Q: What is the target, and where is its site?

A: It is a winged helix-turn-helix domain-containing protein from Nocardioides, possibly just one domain of it. The site spans helices and neighboring loops, mixing hydrophobic side chains with many charged ones.

Q: The target sequence is MLAVQDVRLDPETGQVWRGDDEIRLARKELQLLRALMARPGDIVTRGELMSEVWQTSFYTSSKTIDVHLGWLRRKLGDDPRNPTLITTHRGRGLRFETHAAGRGA

The starting 67-residue minibinder is PSLEDEFSELSPEEIDKFFDRMEKWAEKNGLPFPNYKKYGFFLIMYMKEKYPEVTDETIRSIIKERQ

The predicted pose of the binder on its target:
Amino acid sequence: MLAVQDVRLDPETGQVWRGDDEIRLARKELQLLRALMARPGDIVTRGELMSEVWQTSFYTSSKTIDVHLGWLRRKLGDDPRNPTLITTHRGRGLRFETHAAGRGA
Amino acid sequence: PSLEDEFSELSPEEIDKFFDRMEKWAEKNGLPFPNYKKYGFFLIMYMKEKYPEVTDETIRSIIKERQ
């Protein structure tokens, strides 16, 4: 069981919760969330995400990660204008925050 | 199957081609050229929400046309 803030992910079943609410995710949304929650508080590069989720080290696509991230954030209730769960660090990657403050440290 | 499920099965290349098509569609219709990080997701969800008669099948057909 991965658990960060009020988000829980069971890697064996693929079940995800935000607080008491079970959240249904599409396959790539789940794989993206799992990759981030496995390294909470760490910046995961876009190259690492493309390699781990889409199994490609040579294809660069900003749209691919951004589409699935946008859908993931919406389903988790994470406001992209002021995120508290998943933050974007321009030029570096994405981070699943360990604390709700969410603003860059 | 939802639209998100359909997108999960698309390759990165297919997703890029889909957004190129959506940008061209928006231009032809006199709509603002969307920030694809925000409007791509919003546009899809807006269409589904605003026009409940538009089915996942219809949206899926649009996505698949560009394979």

How do they meet?

A: The binder's first helix faces the target's Arg24, Arg27, Lys28 and Trp71, while its second lies against the target's Trp54, Tyr59, Thr64 and Val67. All structures and changes in binding here are computed, and none is measured. Each variant mutates the incumbent, the best binder so far, and is compared with it.

Q: What do D5E and L43G do?

A: They are predicted to stabilize the complex, and both are kept. Asp5 forms a salt bridge with target Arg24, whereas the longer Glu5 rests against target Ala26. Position 43 has no lasting contact either way, but its helix 3 neighbors Phe41 and Phe42 now reach the target's Val67 and Pro80. Neither mutation can be credited alone.

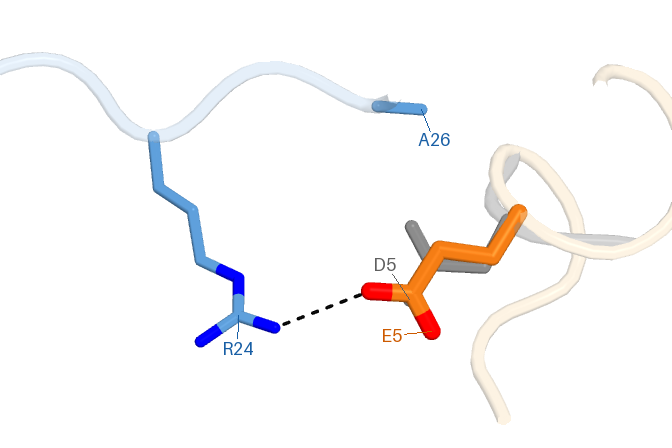
D5E near target Arg24 and Ala26, with the old side chain gray, the new one orange and target residues blue. The close-ups each come from a single predicted structure, whose polar contacts are dashed; only those that persist from model to model count as bonds in the text.

Q: And E4R, E13W and I15Y?

A: Predicted affinity is far lower. In the incumbent, Glu4 lies against target Glu29, Trp71 and Lys75, Ile15 meets target Lys63 and Thr64, and Glu13 only grazes target Tyr59. The variant has no reliable placement, so its contacts cannot identify a culprit.

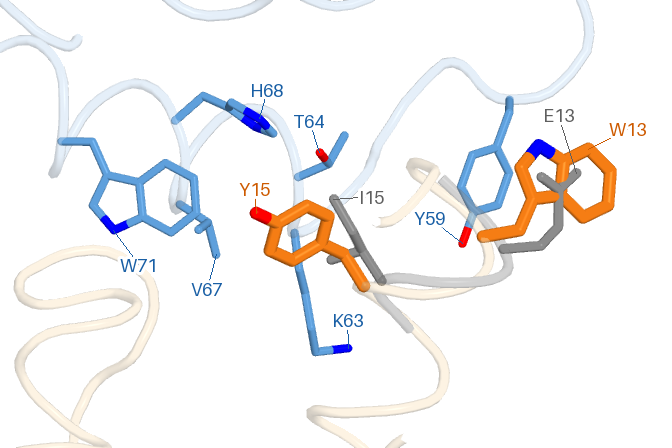
I15Y and E13W with target Tyr59, Lys63, Thr64 and Val67.

Q: How about F7L, F19L and G40F?

A: Predicted binding is essentially unchanged, so the incumbent stays. Leu7 only brushes the target where Phe7 sits against its Val67 and Trp71. Leu19 retains Phe19's contacts with target Lys63 and Val67, and loop position 40 stays unengaged. The binder shifts, and Tyr39 takes over from Phe41 against target Val67 and Trp71, perhaps offsetting the losses.

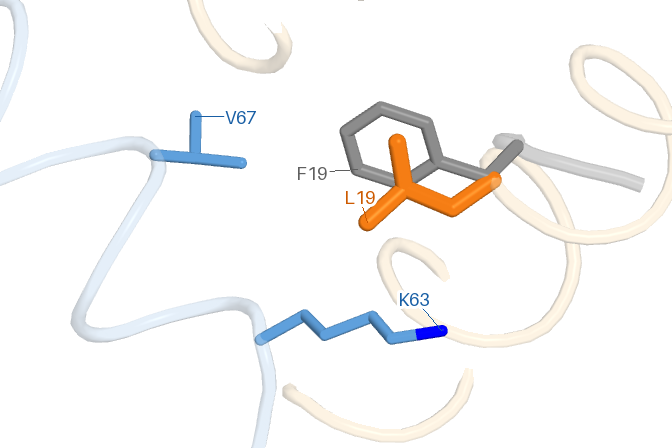
F19L beside target Lys63 and Val67.

Q: What does E4R do alone?

A: It is predicted to destabilize the complex greatly, leaving no dependable pose. Glu4 hydrogen-bonds to target Trp71 and lies by target Lys75, where a long, positive arginine plausibly brings crowding and repulsion. This mutation could suffice to explain the earlier triple's result.

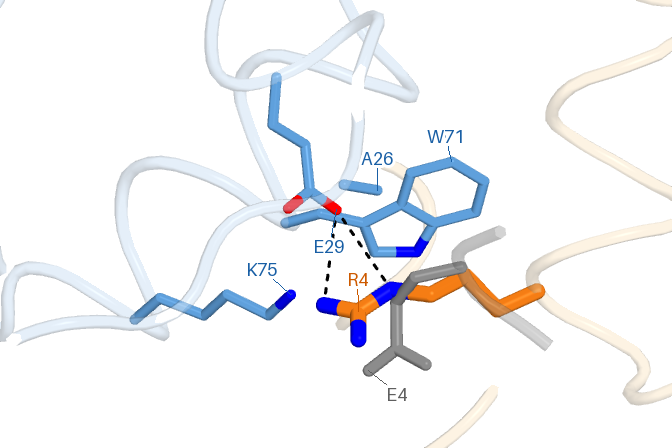
E4R with target Glu29, Trp71 and Lys75.

Q: What about E5V, L10A and F19Y?

A: This is a much poorer predicted binder. The incumbent's Glu5 touches target Ala26, Leu10 skims target Trp54, and Phe19 covers target Lys63 and Val67. Valine suits helices poorly, alanine removes bulk and tyrosine adds a hydroxyl, but without a credible pose their effects cannot be separated.

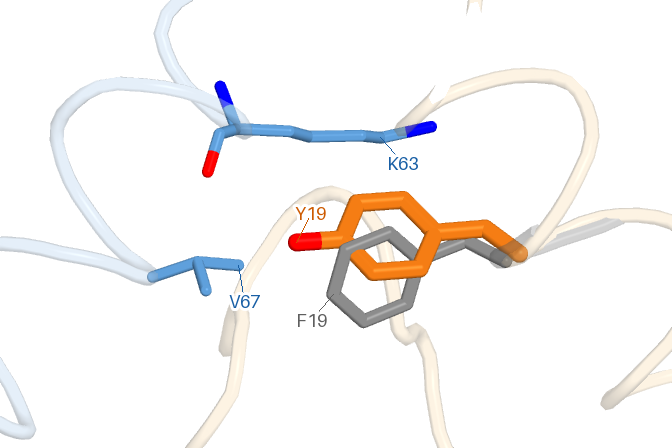
F19Y by target Lys63 and Val67, with the variant laid onto the earlier design's pose.

Q: And E5D with P12D?

A: The calculation strongly disfavors the pair and cannot place the binder with confidence. Asp5 merely restores the starting residue in place of the glutamate by target Ala26, so suspicion falls on position 12. There, in helix 2, proline nestles among target Met50, Trp54, Tyr59 and Thr64, a largely hydrophobic pocket where burying a charge is probably costly.

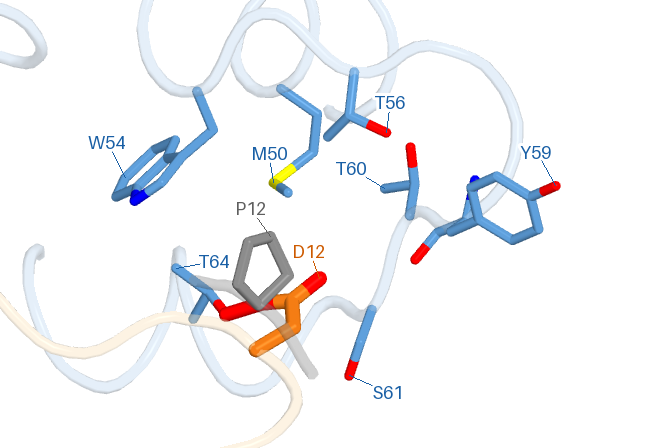
P12D among target Met50, Trp54, Tyr59 and Thr64.

Q: How does I15S fare?

A: It is predicted to bind far worse. Ile15 lies against target Lys63 and Thr64, and the serine variant finds no convincing pose. A small polar side chain probably cannot supply the nonpolar surface that seats helix 2.

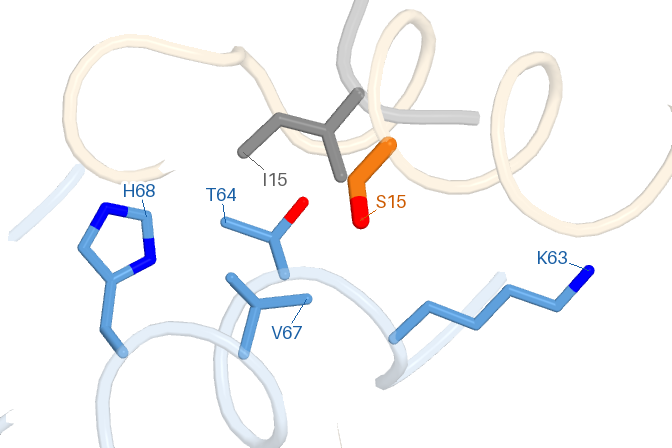
I15S near target Lys63, Thr64 and Val67.

Q: What happens with F41G?

A: Predicted affinity is higher, and Gly41 carries forward. Phe41 lies across target Val67, Gly70 and Trp71, whereas glycine only brushes target Asp66. The binder's Ile44 gains contact with target Trp71 as Leu3 loses it. Removing the ring may let helix 3 settle more comfortably, despite the contacts given up.

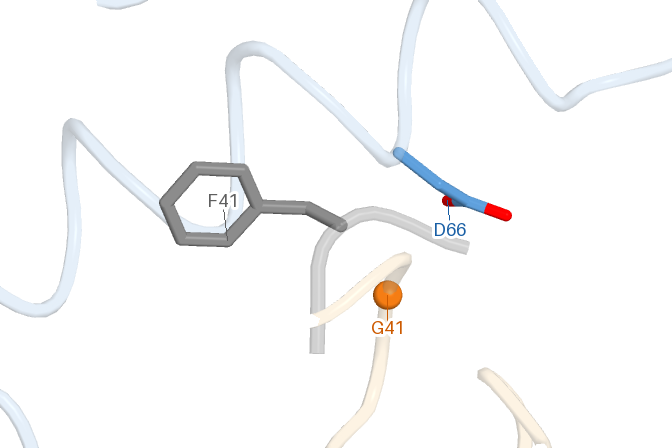
F41G near target Asp66, with the old binder laid onto the new pose.

Q: And F19Y, F42Y and E49P?

A: The calculation has no real preference, and the incumbent stands. Tyr19 keeps Phe19's contacts with target Lys63 and Val67, so tyrosine seems tolerable here. Tyr42 loses Phe42's contact with target Val67, and Pro49 loses Glu49's salt bridge to target Arg74. The contacts do not explain why this costs so little.

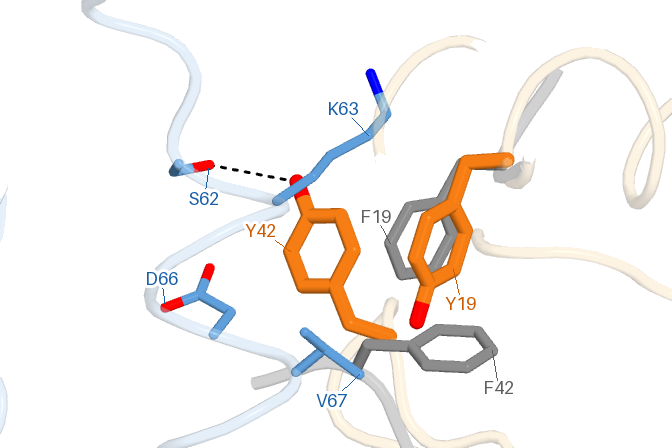
F42Y and F19Y with target Lys63, Asp66 and Val67.

Q: What comes of E4S, M45F and K48Q?

A: The result is a better predicted binder, which becomes the incumbent. Where Glu4 leans on target Glu29 and Lys75, the small Ser4 hydrogen-bonds to both, still touching target Trp71. Phe45 keeps Met45's contacts with target Trp71 and Arg74 and extends over target Val67 and Gly70, a surface suited to a flat ring. Position 48 stays unengaged, and the binder's Leu3 regains target Trp71. Positions 4 and 45 both plausibly help, though neither is isolated.

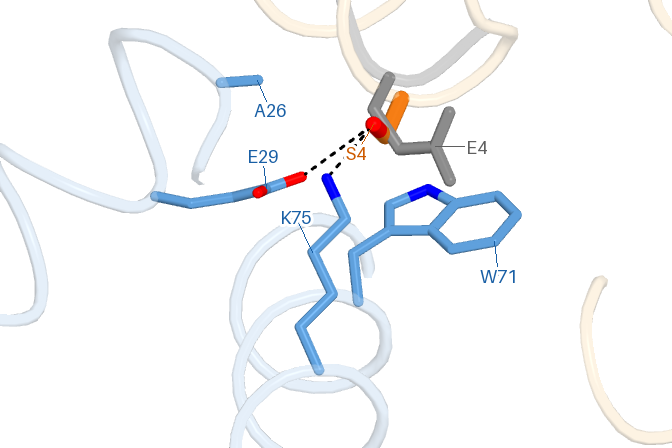
E4S with target Glu29, Trp71 and Lys75.

Q: What about F7M with T58V?

A: Together they are predicted to destabilize the complex severely. Phe7 touches target Val67, while Met7 meets target Trp71 instead. Position 58, in helix 4, makes no steady contact before or after. These modest changes do not explain so large a drop.

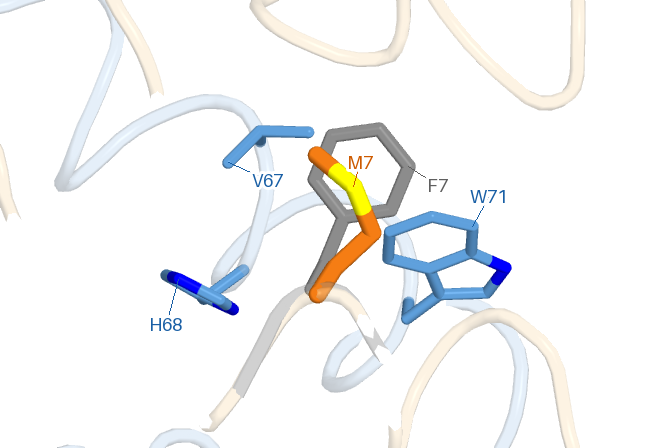
F7M near target Val67, His68 and Trp71.

Q: And E13V, D16Y and E49Y?

A: They are disfavored by the calculation. Asp16 touches target Tyr59 and hydrogen-bonds to target Ser61, but the bulky Tyr16 only grazes target Lys63. Val13 loses a faint contact with target Tyr59, position 49 is unengaged either way, and Phe45 leaves target Gly70. The lost hydrogen bond is a likely contributor.

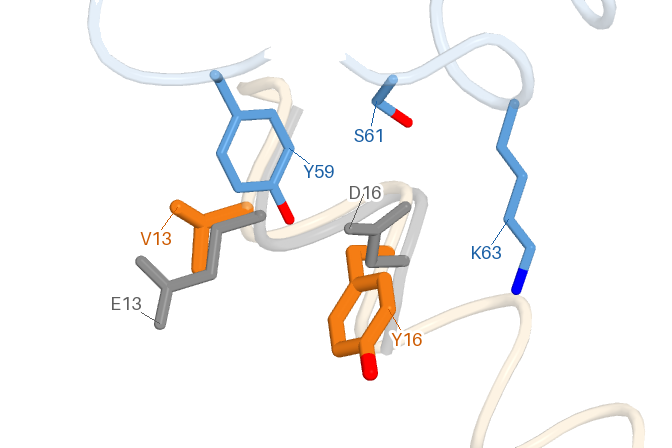
D16Y and E13V with target Tyr59, Ser61 and Lys63.

Q: How do F19I, G41R and F42W compare?

A: That variant is predicted to bind worse. Ile19 scarcely reaches target Lys63 and Val67, which Phe19 covers. In the incumbent, Gly41's backbone hydrogen-bonds to target Asp66, and Phe42 lies over target Asp66, Leu69 and Gly70. Arg41 substitutes side-chain contacts with target Asp66, Val67 and Gly70, while Trp42 disengages. Added bulk may spoil the close fit, even though Glu49 regains its salt bridge to target Arg74.

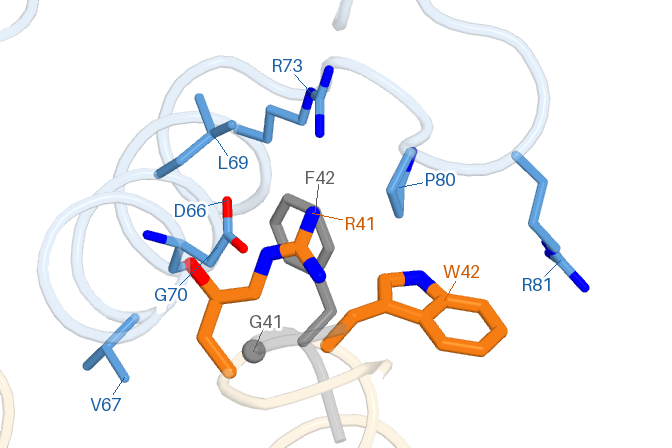
G41R and F42W near target Asp66, Val67, Leu69 and Gly70, with the old binder laid onto the new pose.

Q: What do E9R and F19H do?

A: Predicted affinity is much lower, and the binder shifts. Arg9 loses Glu9's salt bridge to target Arg27 and brings a like charge to that area. The more polar His19 keeps Phe19's contact with target Lys63 but loses target Val67. Either could be responsible.

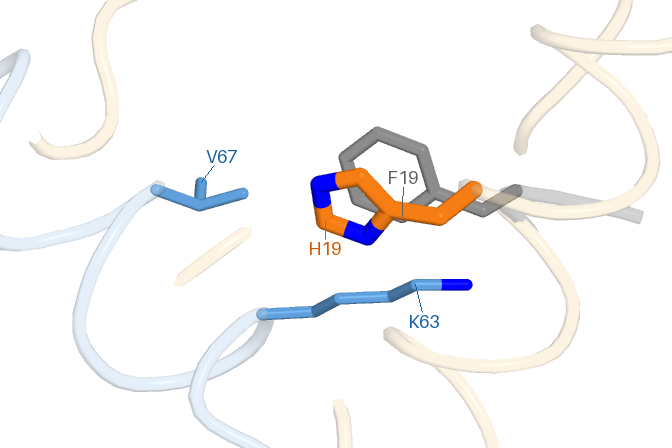
F19H beside target Lys63 and Val67.

Q: And P12L, E13S and I15V?

A: They make a far poorer predicted binder. Leu12 retains target Met50 and Thr64 but loses proline's contacts with target Trp54 and Tyr59. The shorter Val15 keeps target Thr64 but not Lys63, Ser13 leaves target Tyr59, and Asp16's hydrogen bond to target Ser61 disappears. Helix 2 seems to need the right shapes as well as hydrophobicity.

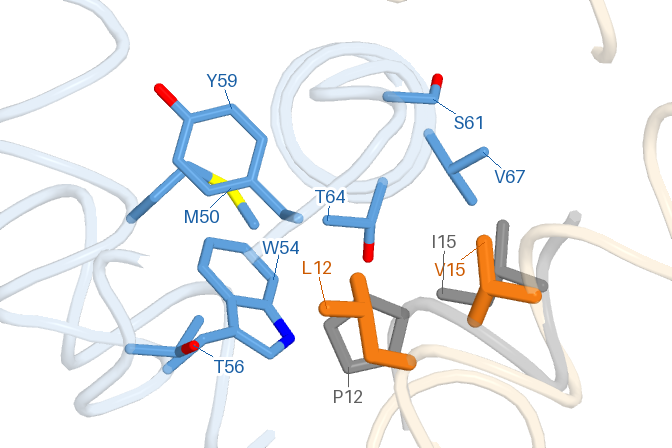
P12L and I15V with target Met50, Trp54, Tyr59 and Thr64.

Q: What about F7M with L31K?

A: This pairing is favored by the calculation, and both mutations are kept. Met7 touches target Val67 just as Phe7 does, loop position 31 has no steady contact either way, and Ile15 loses target Thr64. Nothing there explains the gain. Since F7M also appears in a strongly disfavored pair, its partner mutation evidently matters, even away from the interface.

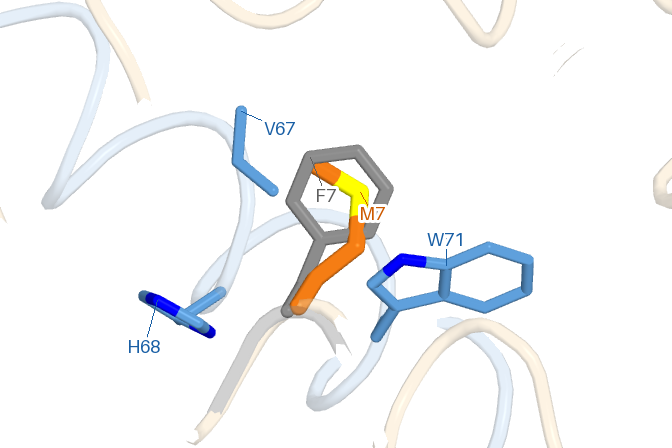
F7M with target Val67, His68 and Trp71.

Q: How do I15L and F45W fare?

A: Predicted binding is far worse. Leu15 touches target Thr64 instead of Lys63. Trp45 hydrogen-bonds to target Gly70's backbone and reaches target Pro80, but loses Phe45's contact with target Val67. Gly41 and Phe42 both lose target Asp66, and Phe42 also leaves target Leu69. The larger ring may displace helix 3, though I15L could contribute, and a new salt bridge from Glu23 to target Lys63 does not compensate.

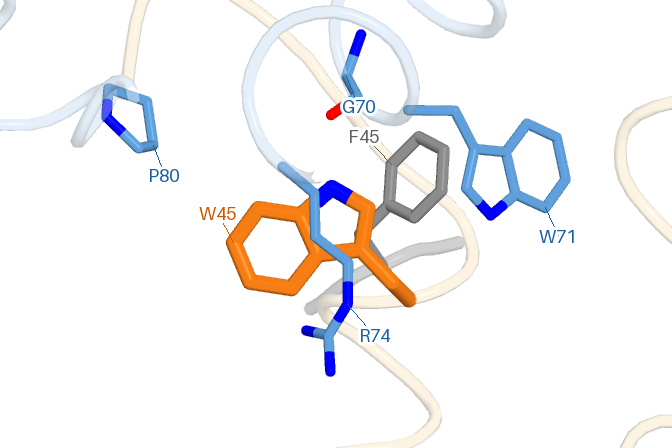
F45W near target Gly70, Trp71, Arg74 and Pro80, with the old binder laid onto the new pose.

Q: And E13R?

A: Predicted affinity is lower. Glu13 only skims target Tyr59, and Arg13 has no lasting contact. So slight a contact explains little, but the charge reversal may suit this arginine- and lysine-rich site poorly.

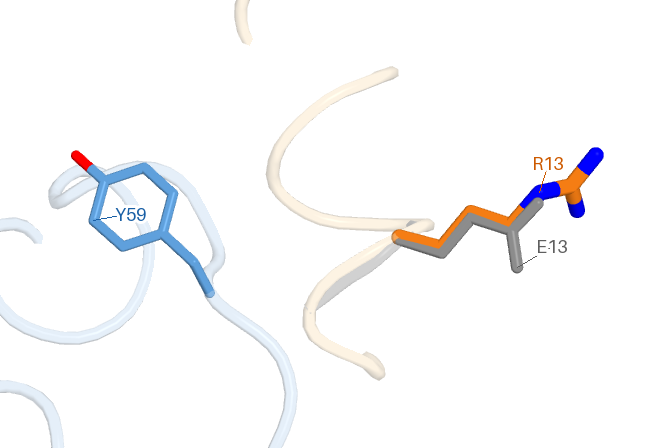
E13R near target Tyr59.

Q: What about L10F and I44F?

A: The pair is predicted to destabilize the complex. Phe10, like Leu10, only brushes target Trp54. Phe44 adds target Trp71 to Ile44's contact with target Val67, but the binder's Met7 loses that valine. The ring may be crowding out a neighbor, although it is not tested alone.

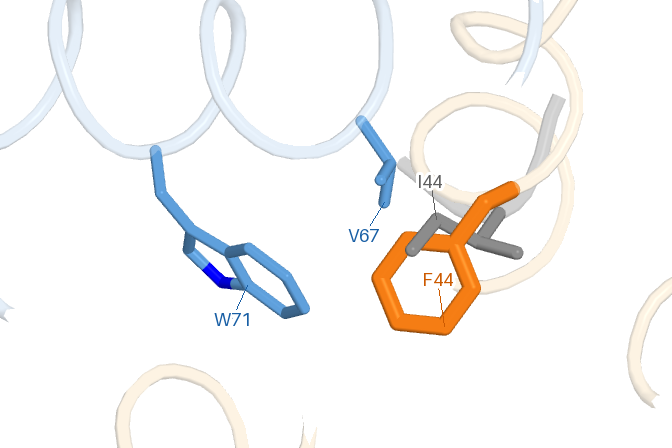
I44F beside target Val67 and Trp71.

Q: Which design is best overall?

A: The one carrying E4S, D5E, F7M, L31K, F41G, L43G, M45F and K48Q. It is predicted to bind far better than the start, with a confidently modelled interface.

Its sequence is PSLSEEMSELSPEEIDKFFDRMEKWAEKNGKPFPNYKKYGGFGIFYMQEKYPEVTDETIRSIIKERQ

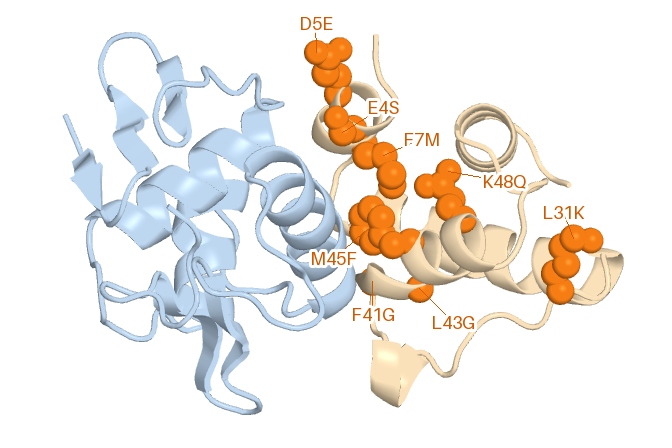
The final complex, with the target pale blue, the binder pale orange and side chains that differ from the start as orange spheres.

Q: So what does this target want from a binder?

A: In helix 1, the predictions favor a small polar Ser4 by target Trp71 and Lys75, and acidic Glu5 and Glu9 for target Arg24 and Arg27. Ser8 hydrogen-bonds to the target's backbone, while hydrophobic Leu3 and Met7 meet target Trp71 and Val67.

In helix 2, they favor compact Pro12 in the pocket by target Trp54, hydrophobic Ile15 against target Lys63, and Asp16 hydrogen-bonding to target Ser61. Phe19 covers target Lys63 and Val67, with leucine and tyrosine tolerated in the combinations tried.

In helix 3, they favor Gly41, whose backbone meets target Asp66, with hydrophobic Phe42, Ile44 and Phe45 covering the target's surface from Asp66 to Arg74. Glu49's salt bridge to that arginine appears dispensable.

The clearest things to avoid are arginine at binder positions 4 and 13, serine at 15 and phenylalanine at 41, each disfavored in a single-mutation comparison. Combined mutations also argue, less firmly, against arginine at 9, replacing Pro12 or Asp16, and enlarging the side chains at 42, 44 and 45 any further.